The target is a DUF424 family protein from the Desulfurococcaceae, or possibly one domain of it. The binding site is built mainly from strands, with helices and loops alongside, and the binder is an antibody Fv. All structures and effects on binding described here are computed rather than measured.

Target: MGSRVRVYVKRYEVQGEVVVAACDEDVLGLRLVDQEANVVLDIDPRFYKGDLVDIEKAVEVLSNATIGNIAGENIVRIAIDRGLVHPEAVLRVKGVPVAMFTRI

Starting Fv: VH: DVQLQESGPGLVKPSQSLSLTCSVTGYSITSHFPWSWIRQFPGNKLEWMGYIYLEDEIIFNPSLKSRFSITRDTSKNQFFLKLNSVTTEDTATYYCTRTGQNYSYFEFWGQGTSVTVSS VL: DIQLTQTTSSLSASLGDRVTISCRASQDEDIVINWYQQKPDGTVKLLIYYDDVLASGVPSRFTASGSGRDYSLAISNLEQEDIATYFCQQNYDFPVTFGGGTKLEIK

The two are predicted to dock like this:
């Protein structure tokens, strides 16, 4: 109902690895701080702000990555549903989930 | 508080291997952050050596690829540097760090450990 | 590779002064510059990341700015504790590189 969920997706190639950074549209630019847990997560546009695509396209791009780095409720949930990310590998800060994964 | 502490020999002979330990308290190394080694040569030049992240993914400075490795022991919350075939040019202060989740910056640093490579 | 040049290797200033430390990138692109303070005892801490965001516990008299190839760290109202060497660093283009450092002394 209503708006489609959209996700920023940016691709990098480092030493033969295909690294894909992705985040939900609504978390881009947030600085998430939990000082008690000694965690600072920055959803920095220079790392995450690539093409803005429908979430289905974002998952397709992530499925072809060797390393994924994702932030936001929608992309993390779908990555879990598609078996890219184990739920135990998700770090949640101020209600925003973040995960890294490798695809083998 | 997250704290990192380097340990290892202060003196290593040329052609031998250098092994260093980073002991981490206040955060699990099986977490979602990369962990890295950085060294500082005499004269202040800093060189990033490499990251370890996820269970077994490692990215190295290309200048060190054939000589350098990082491993970890999650049960002791430690990660390690091994540098093979050292020369006097490997004389430096070695730091371990926790890197930001997007690899951009080095948030927490150990105190540094001085290593001299000399006969 | 992106090289970072801090052409001033040493700088002297008085308590209460404002100083500026420069860092120049070898390429004009959208890079991220972070800044570190290394105390005389070798202790290193992150001061500023993502060009202008203060790290936790860093006083607001530290500021940073820049774009393109030219970046700077400014320290207002210098205090004795600011005696240190300051490094810039980038990591958006592989591999990670640091500037050569600028040593700040209080005269």
């Amino acid at each position: 109902m209503g708006s489609r969920v959209r996700v920023y997706v940016k691709r990098y190639e480092v030493q033969g690895e295909v690294v894909v950074a992705a985040c939900d549209e609504d978390v881009l630019g947030l600085r998430l701080v939990d000082q008690e847990a000694n965690v600072v997560l920055d959803i920095d546009p220079r790392f995450y702000k690539g093409d803005l695509v429908d979430i289905e396209k974002a998952v397709e791009v992530l499925s072809n990555a060797t390393i994924g780095n994702i932030a936001g409720e929608n992309i993390v949930r779908i990555a879990i549903d598609r078996g890219l990310v184990h739920p135990e590998a998700v770090l949640r800060v101020k209600g925003v989930p973040v995960a890294m994964f490798t695809r083998i | 508080d997250v704290q990192l502490q380097e340990s290892g020999p202060g003196l290593v002979k040329p052609s031998q291997s250098l092994s260093l330990t980073c002991s981490v308290t206040g955060y699990s190394i099986t977490s979602h952050f990369p962990w890295s080694w950085i060294r500082q040569f005499p004269g202040n030049k800093l060189e990033w050596m490499g990251y370890i992240y996820l269970e077994d993914e490692i990215i190295f400075n290309p200048s060190l690829k054939s000589r350098f490795s990082i491993t970890r022991d999650t049960s002791k919350n430690q990660f390690f540097l091994k540098l093979n075939s050292v020369t006097t040019e490997d004389t430096a202060t070695y730091y371990c760090t926790r890197t930001g989740q997007n690899y951009s910056y080095f948030e927490f640093w150990g105190q540094g450990t001085s290593v001299t490579v000399s006969s | 590779d992106i090289q970072l040049t801090q052409t001033t290797s040493s700088l002297s200033a008085s308590l209460g002064d404002r100083v500026t430390i420069s860092c120049r990138a070898s390429q004009d692109e959208d890079i991220v510059i972070n800044w570190y303070q290394q105390k005389p005892d070798g202790t290193v801490k992150l001061l500023i990341y993502y060009d202008d965001v203060l790290a936790s516990g860093v006083p607001s008299r530290f500021t940073a700015s820049g774009s393109g190839r030219d970046y700077s760290l400014a320290i207002s109202n210098l205090e004795q504790e600011d005696i240190a060497t300051y490094f810039c660093q980038q990591n958006y283009d592989f591999p990670v590189t640091f500037g050569g450092g600028t040593k700040l002394e209080i005269k």

Residues marked HC or LC belong to the antibody's heavy or light chain, numbered sequentially along each; unmarked residues are the target's. Initially, the heavy chain covers a hydrophobic surface that includes Val39, Leu41, Ile67, Leu91 and Met100. The light chain meets charged Arg31, Asp42, Asp44 and Arg46, and both chains reach Val14.

## Trial 1: HC 60 and LC 51

HC Phe60→Glu with LC Asp51→Tyr is expected to lower affinity sharply, and no reliable complex emerges. In the starting design, HC Phe60 hydrogen-bonds to Gln15 through its backbone, while LC Asp51 forms a salt bridge with Arg46. Tyrosine cannot supply that charge, a plausible cost, though the new glutamate may contribute. Neither mutation is kept.

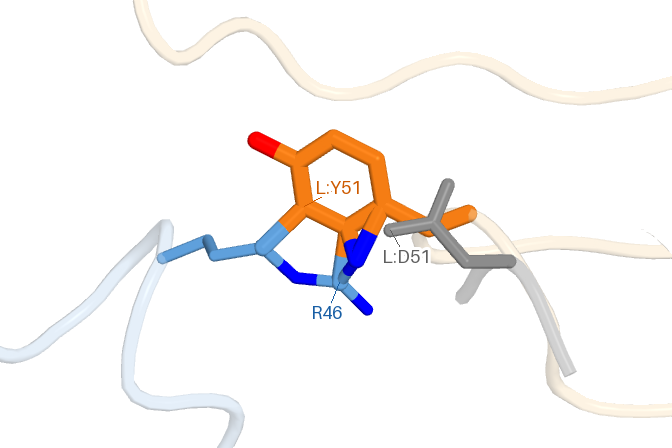
LC Asp51→Tyr beside Arg46, with the old side chain gray, the new one orange and target residues blue. Here and below, any dashes link polar atoms that lie close in one sampled model; the text counts only contacts that most of the models share.

## Trial 2: HC 32

For the HC His32→Tyr variant, predicted affinity rises. In CDR-H1, the histidine touched Ala89 and Leu91 and hydrogen-bonded to the Ala89 backbone. Tyrosine trades the Ala89 contacts for packing across Leu41, Leu91, Val98, Ala99 and Met100, plus a hydrogen bond to Asn69. The larger ring probably fills this hydrophobic patch better. This variant becomes the parent sequence.

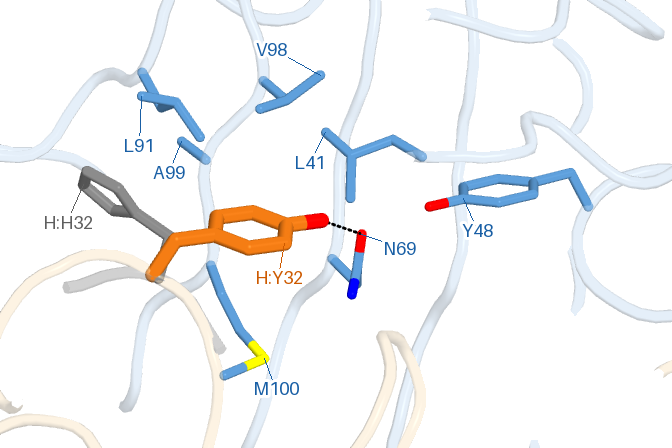
HC His32→Tyr among Leu41, Asn69, Leu91, Val98, Ala99 and Met100.

## Trial 3: HC 57 and 101

An Fv with HC Glu57→Tyr and HC Gln101→Arg is predicted to bind far more weakly than the parent sequence, and cannot be placed with confidence. HC Glu57 lay against Thr102 and Ile104, close to the like-charged Glu17. HC Gln101 packed on Leu41 and Asp42 and hydrogen-bonded to the Asp42 backbone. Arginine may be too long for that niche, but either mutation could be responsible. Both are dropped.

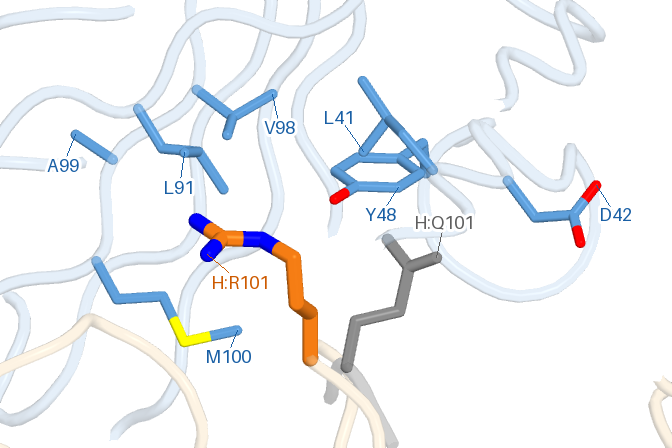
HC Gln101→Arg with Leu41, Asp42, Tyr48 and Met100.

## Trial 4: HC 53 and 54

Introduced together into CDR-H2, HC Tyr53→Phe and HC Leu54→Ser improve predicted affinity. Phenylalanine retains the tyrosine's packing on Ile67, Met100 and Thr102, while serine only grazes Met100, where leucine had packed. HC Tyr32 also loses its bond to Asn69. Removing a hydroxyl from nonpolar surroundings could help, but the contacts show no obvious gain and the two effects cannot be separated. Both mutations enter the parent sequence.

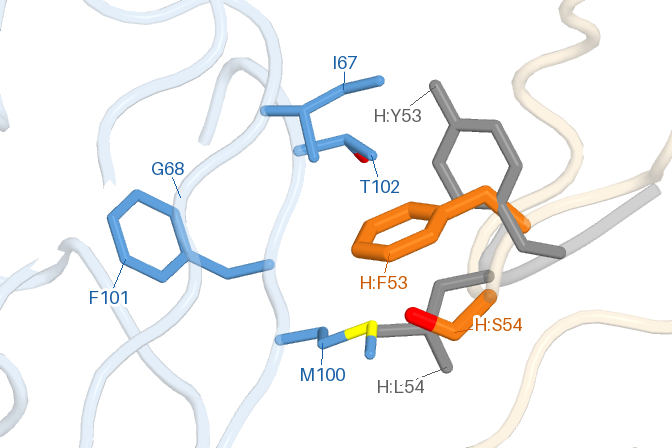
HC Tyr53→Phe and HC Leu54→Ser beside Ile67, Met100, Phe101 and Thr102.

## Trial 5: LC 93

Modeling suggests that LC Asp93→Tyr loosens binding. Neither side chain makes a persistent target contact from this CDR-L3 position. Elsewhere, HC Tyr27 slips off Val39, but nothing local explains the decline. The parent sequence stands.

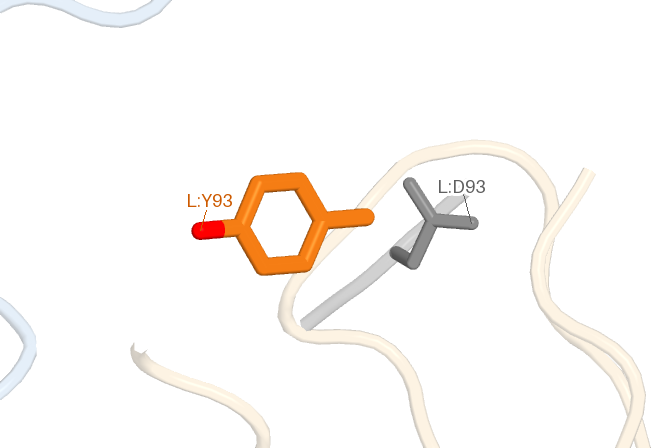
LC Asp93→Tyr, with no target residue near enough to draw.

## Trial 6: HC 29 and LC 93

HC Ile29→Leu combined with LC Asp93→Tyr is expected to reduce affinity greatly. The tyrosine now reaches Val14, while HC position 29 has no lasting target contact before or after. Since the tyrosine alone cost less, leucine seems to add a penalty, perhaps by disturbing the shape of CDR-H1 from within. Neither is retained.

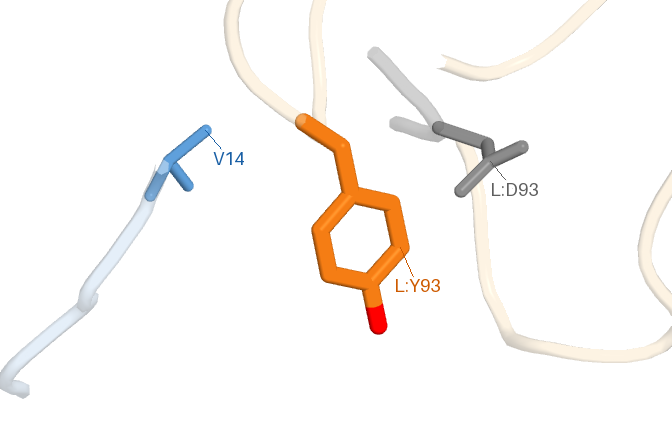
LC Asp93→Tyr next to Val14.

## Trial 7: HC 57

With HC Glu57→Asn, computed affinity stays about level. Asparagine rests on Thr102 as glutamate did and adds a hydrogen bond to it. Neither that bond nor removing a negative charge brings a clear benefit, suggesting that this position needs no particular charge. The parent sequence keeps glutamate.

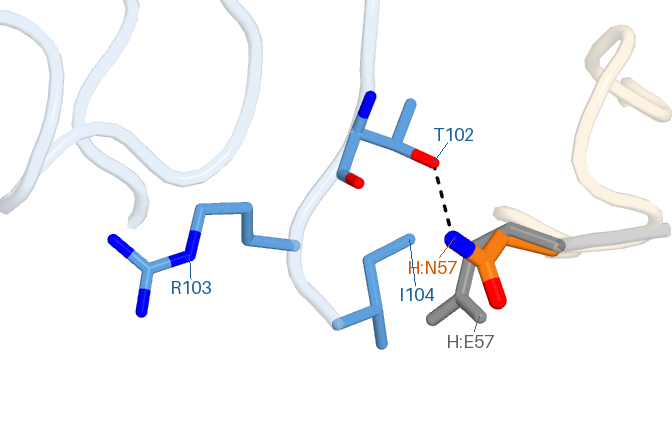
HC Glu57→Asn near Thr102, Arg103 and Ile104, with the old binder laid onto the new pose.

## Trial 8: HC 102 and LC 95

The Fv carrying HC Asn102→Asp and LC Pro95→Ser is predicted to be a much stronger binder. Aspartate preserves the packing on Phe47 but sits near Asp44, normally an unfavorable pairing. Neither proline nor serine contacts the target steadily.

The gains appear next door: HC Tyr103 hydrogen-bonds to Asn69, and LC Phe94 extends onto Tyr12 and Val19, although LC Tyr50 loses a backbone bond to Arg46. Removing proline may let CDR-L3 settle differently, but neither mutation is tested alone. Both join the parent sequence.

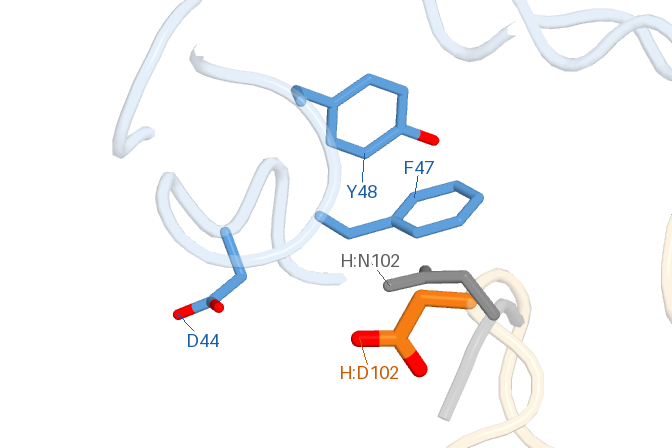
HC Asn102→Asp beside Asp44, Phe47 and Tyr48.

## Trial 9: HC 27

HC Tyr27→Gln severely compromises predicted affinity. Tyrosine packed against Val39, whereas glutamine finds no stable partner. HC Phe33 also leaves Val39, and HC Val2 and HC Gly26 lose Asn38. This spreading loss suggests that the ring supports the surrounding CDR-H1 structure. The mutation is discarded.

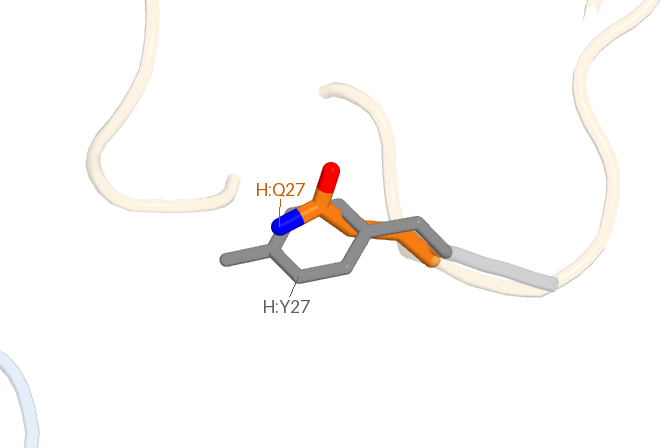
HC Tyr27→Gln, with the old binder laid onto the new pose and no target residue near enough to draw.

## Trial 10: HC 27 and LC 94

The calculations suggest that HC Tyr27→Lys with LC Phe94→Arg greatly weakens binding, leaving no dependable pose. Long cationic side chains replace rings that packed on Val39 and on Tyr12, Val14 and Val19, respectively. Both seem poor matches for these largely nonpolar surfaces. Given trial 9, losing HC Tyr27 might suffice, so the arginine's share is unknown. Neither is carried forward.

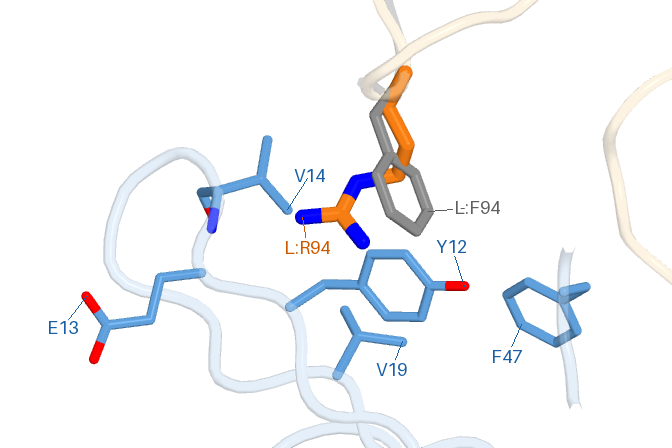
LC Phe94→Arg near Tyr12, Val14 and Val19, with the variant laid onto the earlier design's pose.

## Trial 11: HC 60

HC Phe60→Ser is expected to leave affinity essentially intact. Packing against Gln15 disappears, but the backbone hydrogen bond to it survives, so the ring appears dispensable. That shifts suspicion in trial 1 toward the lost salt bridge or the added glutamate. The parent sequence is unchanged.

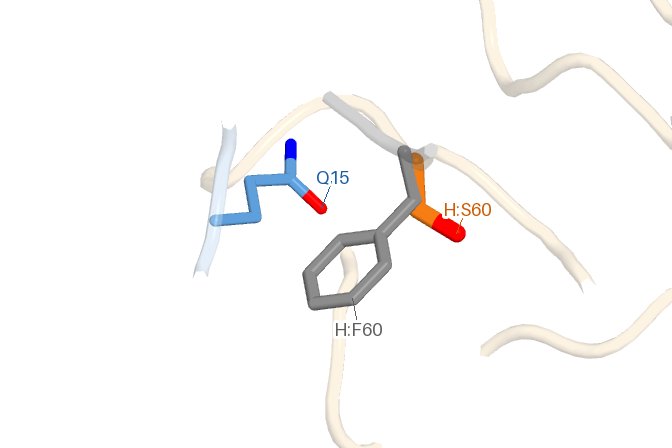
HC Phe60→Ser beside Gln15.

## Trial 12: LC 49

For LC Tyr49→Met, predicted affinity holds roughly steady. This framework tyrosine hydrogen-bonded to Arg31 and Asp42; methionine merely brushes Arg31 and Val40. The bonds may add little over bonding to water, or a new contact between LC Asp30 and Arg46 may compensate. HC Tyr27 also leaves Val39, hinting that this contact alone does not explain trial 9. Methionine is not adopted.

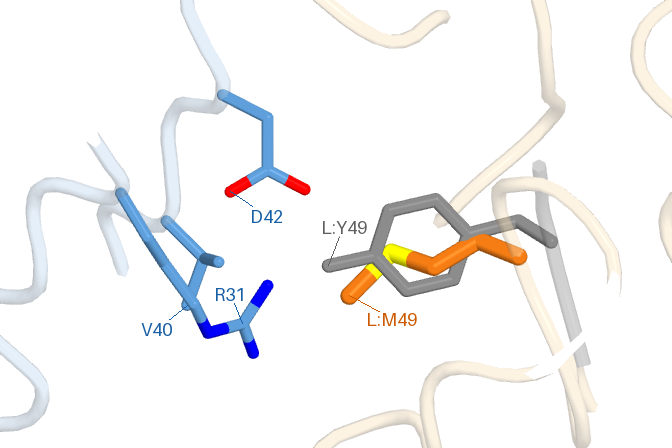
LC Tyr49→Met with Arg31, Val40 and Asp42.

## Trial 13: HC 32

An Fv with HC Tyr32→Val is a weaker predicted binder than the parent sequence. Valine still touches Leu91 and Ala99 but no longer reaches Leu41, Val98 or Met100. Taken with the histidine comparison, this suggests that the patch needs reach as well as hydrophobicity. Tyrosine stays.

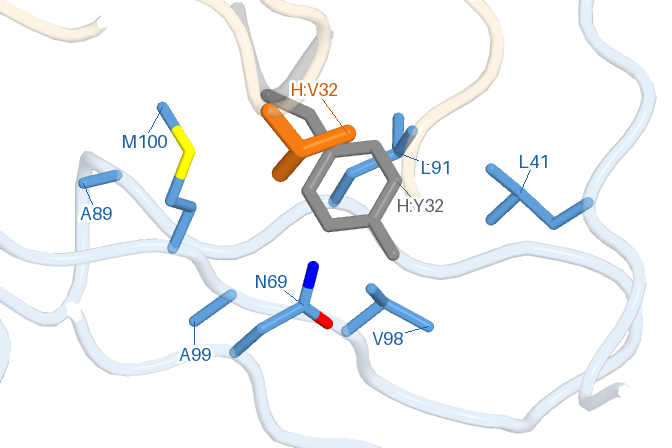
HC Tyr32→Val among Leu41, Leu91, Val98, Ala99 and Met100.

## Trial 14: HC 31 and 54

HC Ser31→Asn and HC Ser54→Val together leave computed affinity much the same. Asparagine, like the serine before it, only skims Leu91. At HC 54, valine replaces a glancing touch on Thr102 with packing on Met100 and Phe101, and HC Glu55 gains hydrogen bonds to Thr102. These additions bring no clear net benefit, and neither mutation is kept.

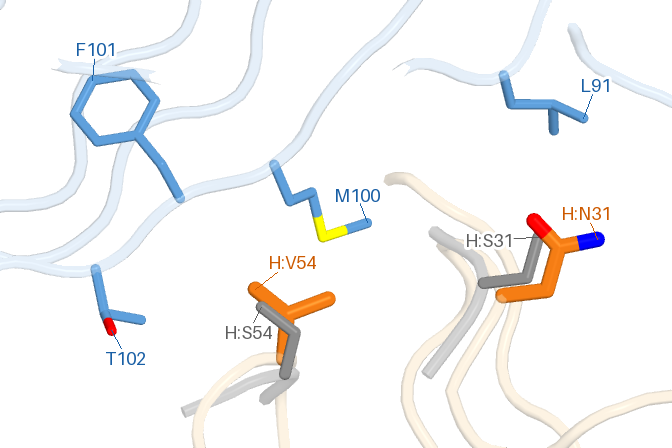
HC Ser31→Asn and HC Ser54→Val with Leu91, Met100, Phe101 and Thr102.

## Trial 15: LC 49 and 50

Modeling indicates that LC Tyr49→Phe with LC Tyr50→Asn makes little difference to binding. Phenylalanine packs on Val40, lacking the hydroxyl that bonded to Arg31 and Asp42. Asparagine gives up the second tyrosine's contact with Asp44 but stays against Asp42 and hydrogen-bonds to it. This charged region appears to accept several arrangements. The parent sequence retains both tyrosines.

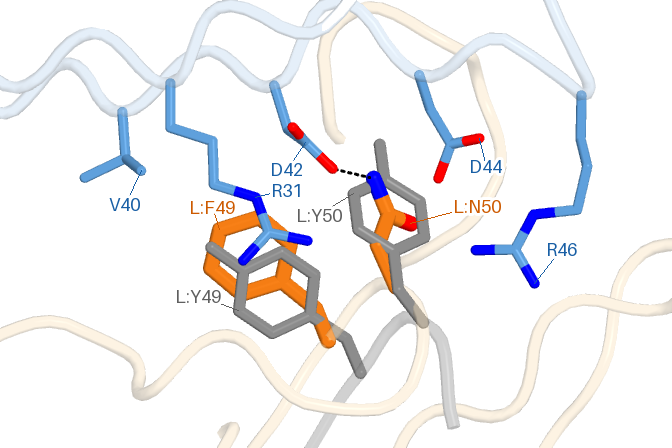
LC Tyr49→Phe and LC Tyr50→Asn near Arg31, Val40, Asp42 and Asp44.

## Trial 16: HC 54 and LC 93

HC Ser54→Val paired with LC Asp93→Tyr is expected to roughly preserve affinity. Valine packs on Phe101 and makes a backbone hydrogen bond to Thr102, which serine only grazed. The tyrosine reaches Tyr12, but LC Phe94 loses that contact and HC Ile59 leaves Val14, so gains and losses may cancel. The tyrosine's earlier penalty evidently depends on context. Neither mutation is adopted.

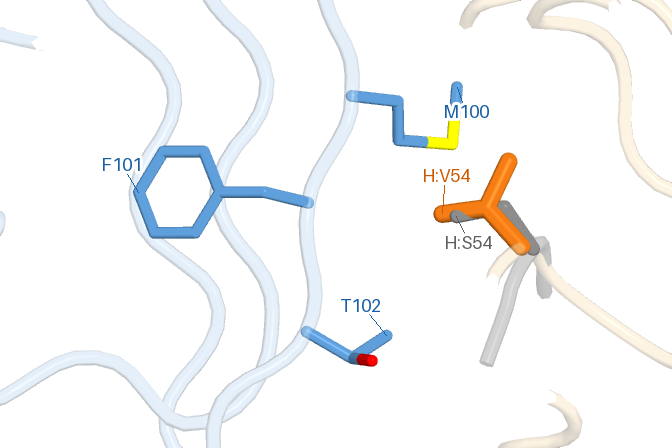
HC Ser54→Val beside Met100, Phe101 and Thr102.

## What the target wants

The best design is the parent sequence from trial 8, carrying HC His32→Tyr, HC Tyr53→Phe, HC Leu54→Ser, HC Asn102→Asp and LC Pro95→Ser. It has a confidently modeled interface and is predicted to bind far better than the starting Fv.

Final Fv: VH: DVQLQESGPGLVKPSQSLSLTCSVTGYSITSYFPWSWIRQFPGNKLEWMGYIFSEDEIIFNPSLKSRFSITRDTSKNQFFLKLNSVTTEDTATYYCTRTGQDYSYFEFWGQGTSVTVSS VL: DIQLTQTTSSLSASLGDRVTISCRASQDEDIVINWYQQKPDGTVKLLIYYDDVLASGVPSRFTASGSGRDYSLAISNLEQEDIATYFCQQNYDFSVTFGGGTKLEIK

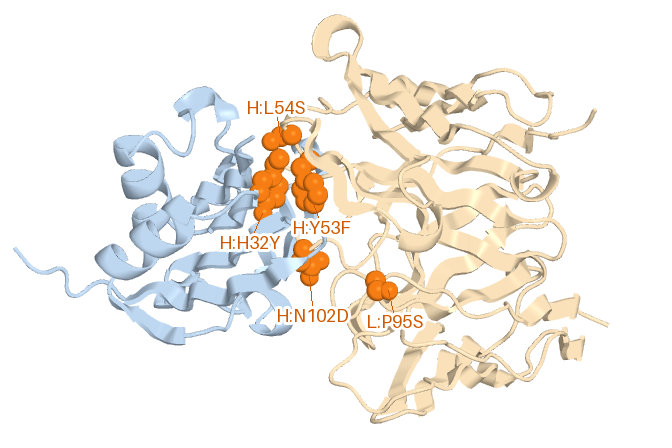
The final complex, with the target pale blue, the binder pale orange and side chains that differ from the start as orange spheres.

The predictions favor aromatic side chains over the target's hydrophobic surfaces. The clearest cases are tyrosine at HC 32, spanning Leu41, Leu91, Val98, Ala99 and Met100, and tyrosine at HC 27, beside Val39. HC Phe53 on Ile67 and Met100, and LC Phe94 on Tyr12, Val14 and Val19, fit this pattern without being tested alone.

The favored pairs are HC Phe53 with HC Ser54, and HC Asp102 with LC Ser95. Less directly, the predictions support keeping HC Ile29, a neutral glutamine at HC 101 by the Asp42 backbone, and an acid at LC 51 facing Arg46. HC 31, 54, 57 and 60 and LC 49 and 50 tolerate some substitutions, and extra contacts there bring no clear predicted gain. The main things to avoid are shrinking HC 32, putting polar or charged side chains at HC 27, and assuming that a tyrosine at LC 93 will help simply because it can reach the target.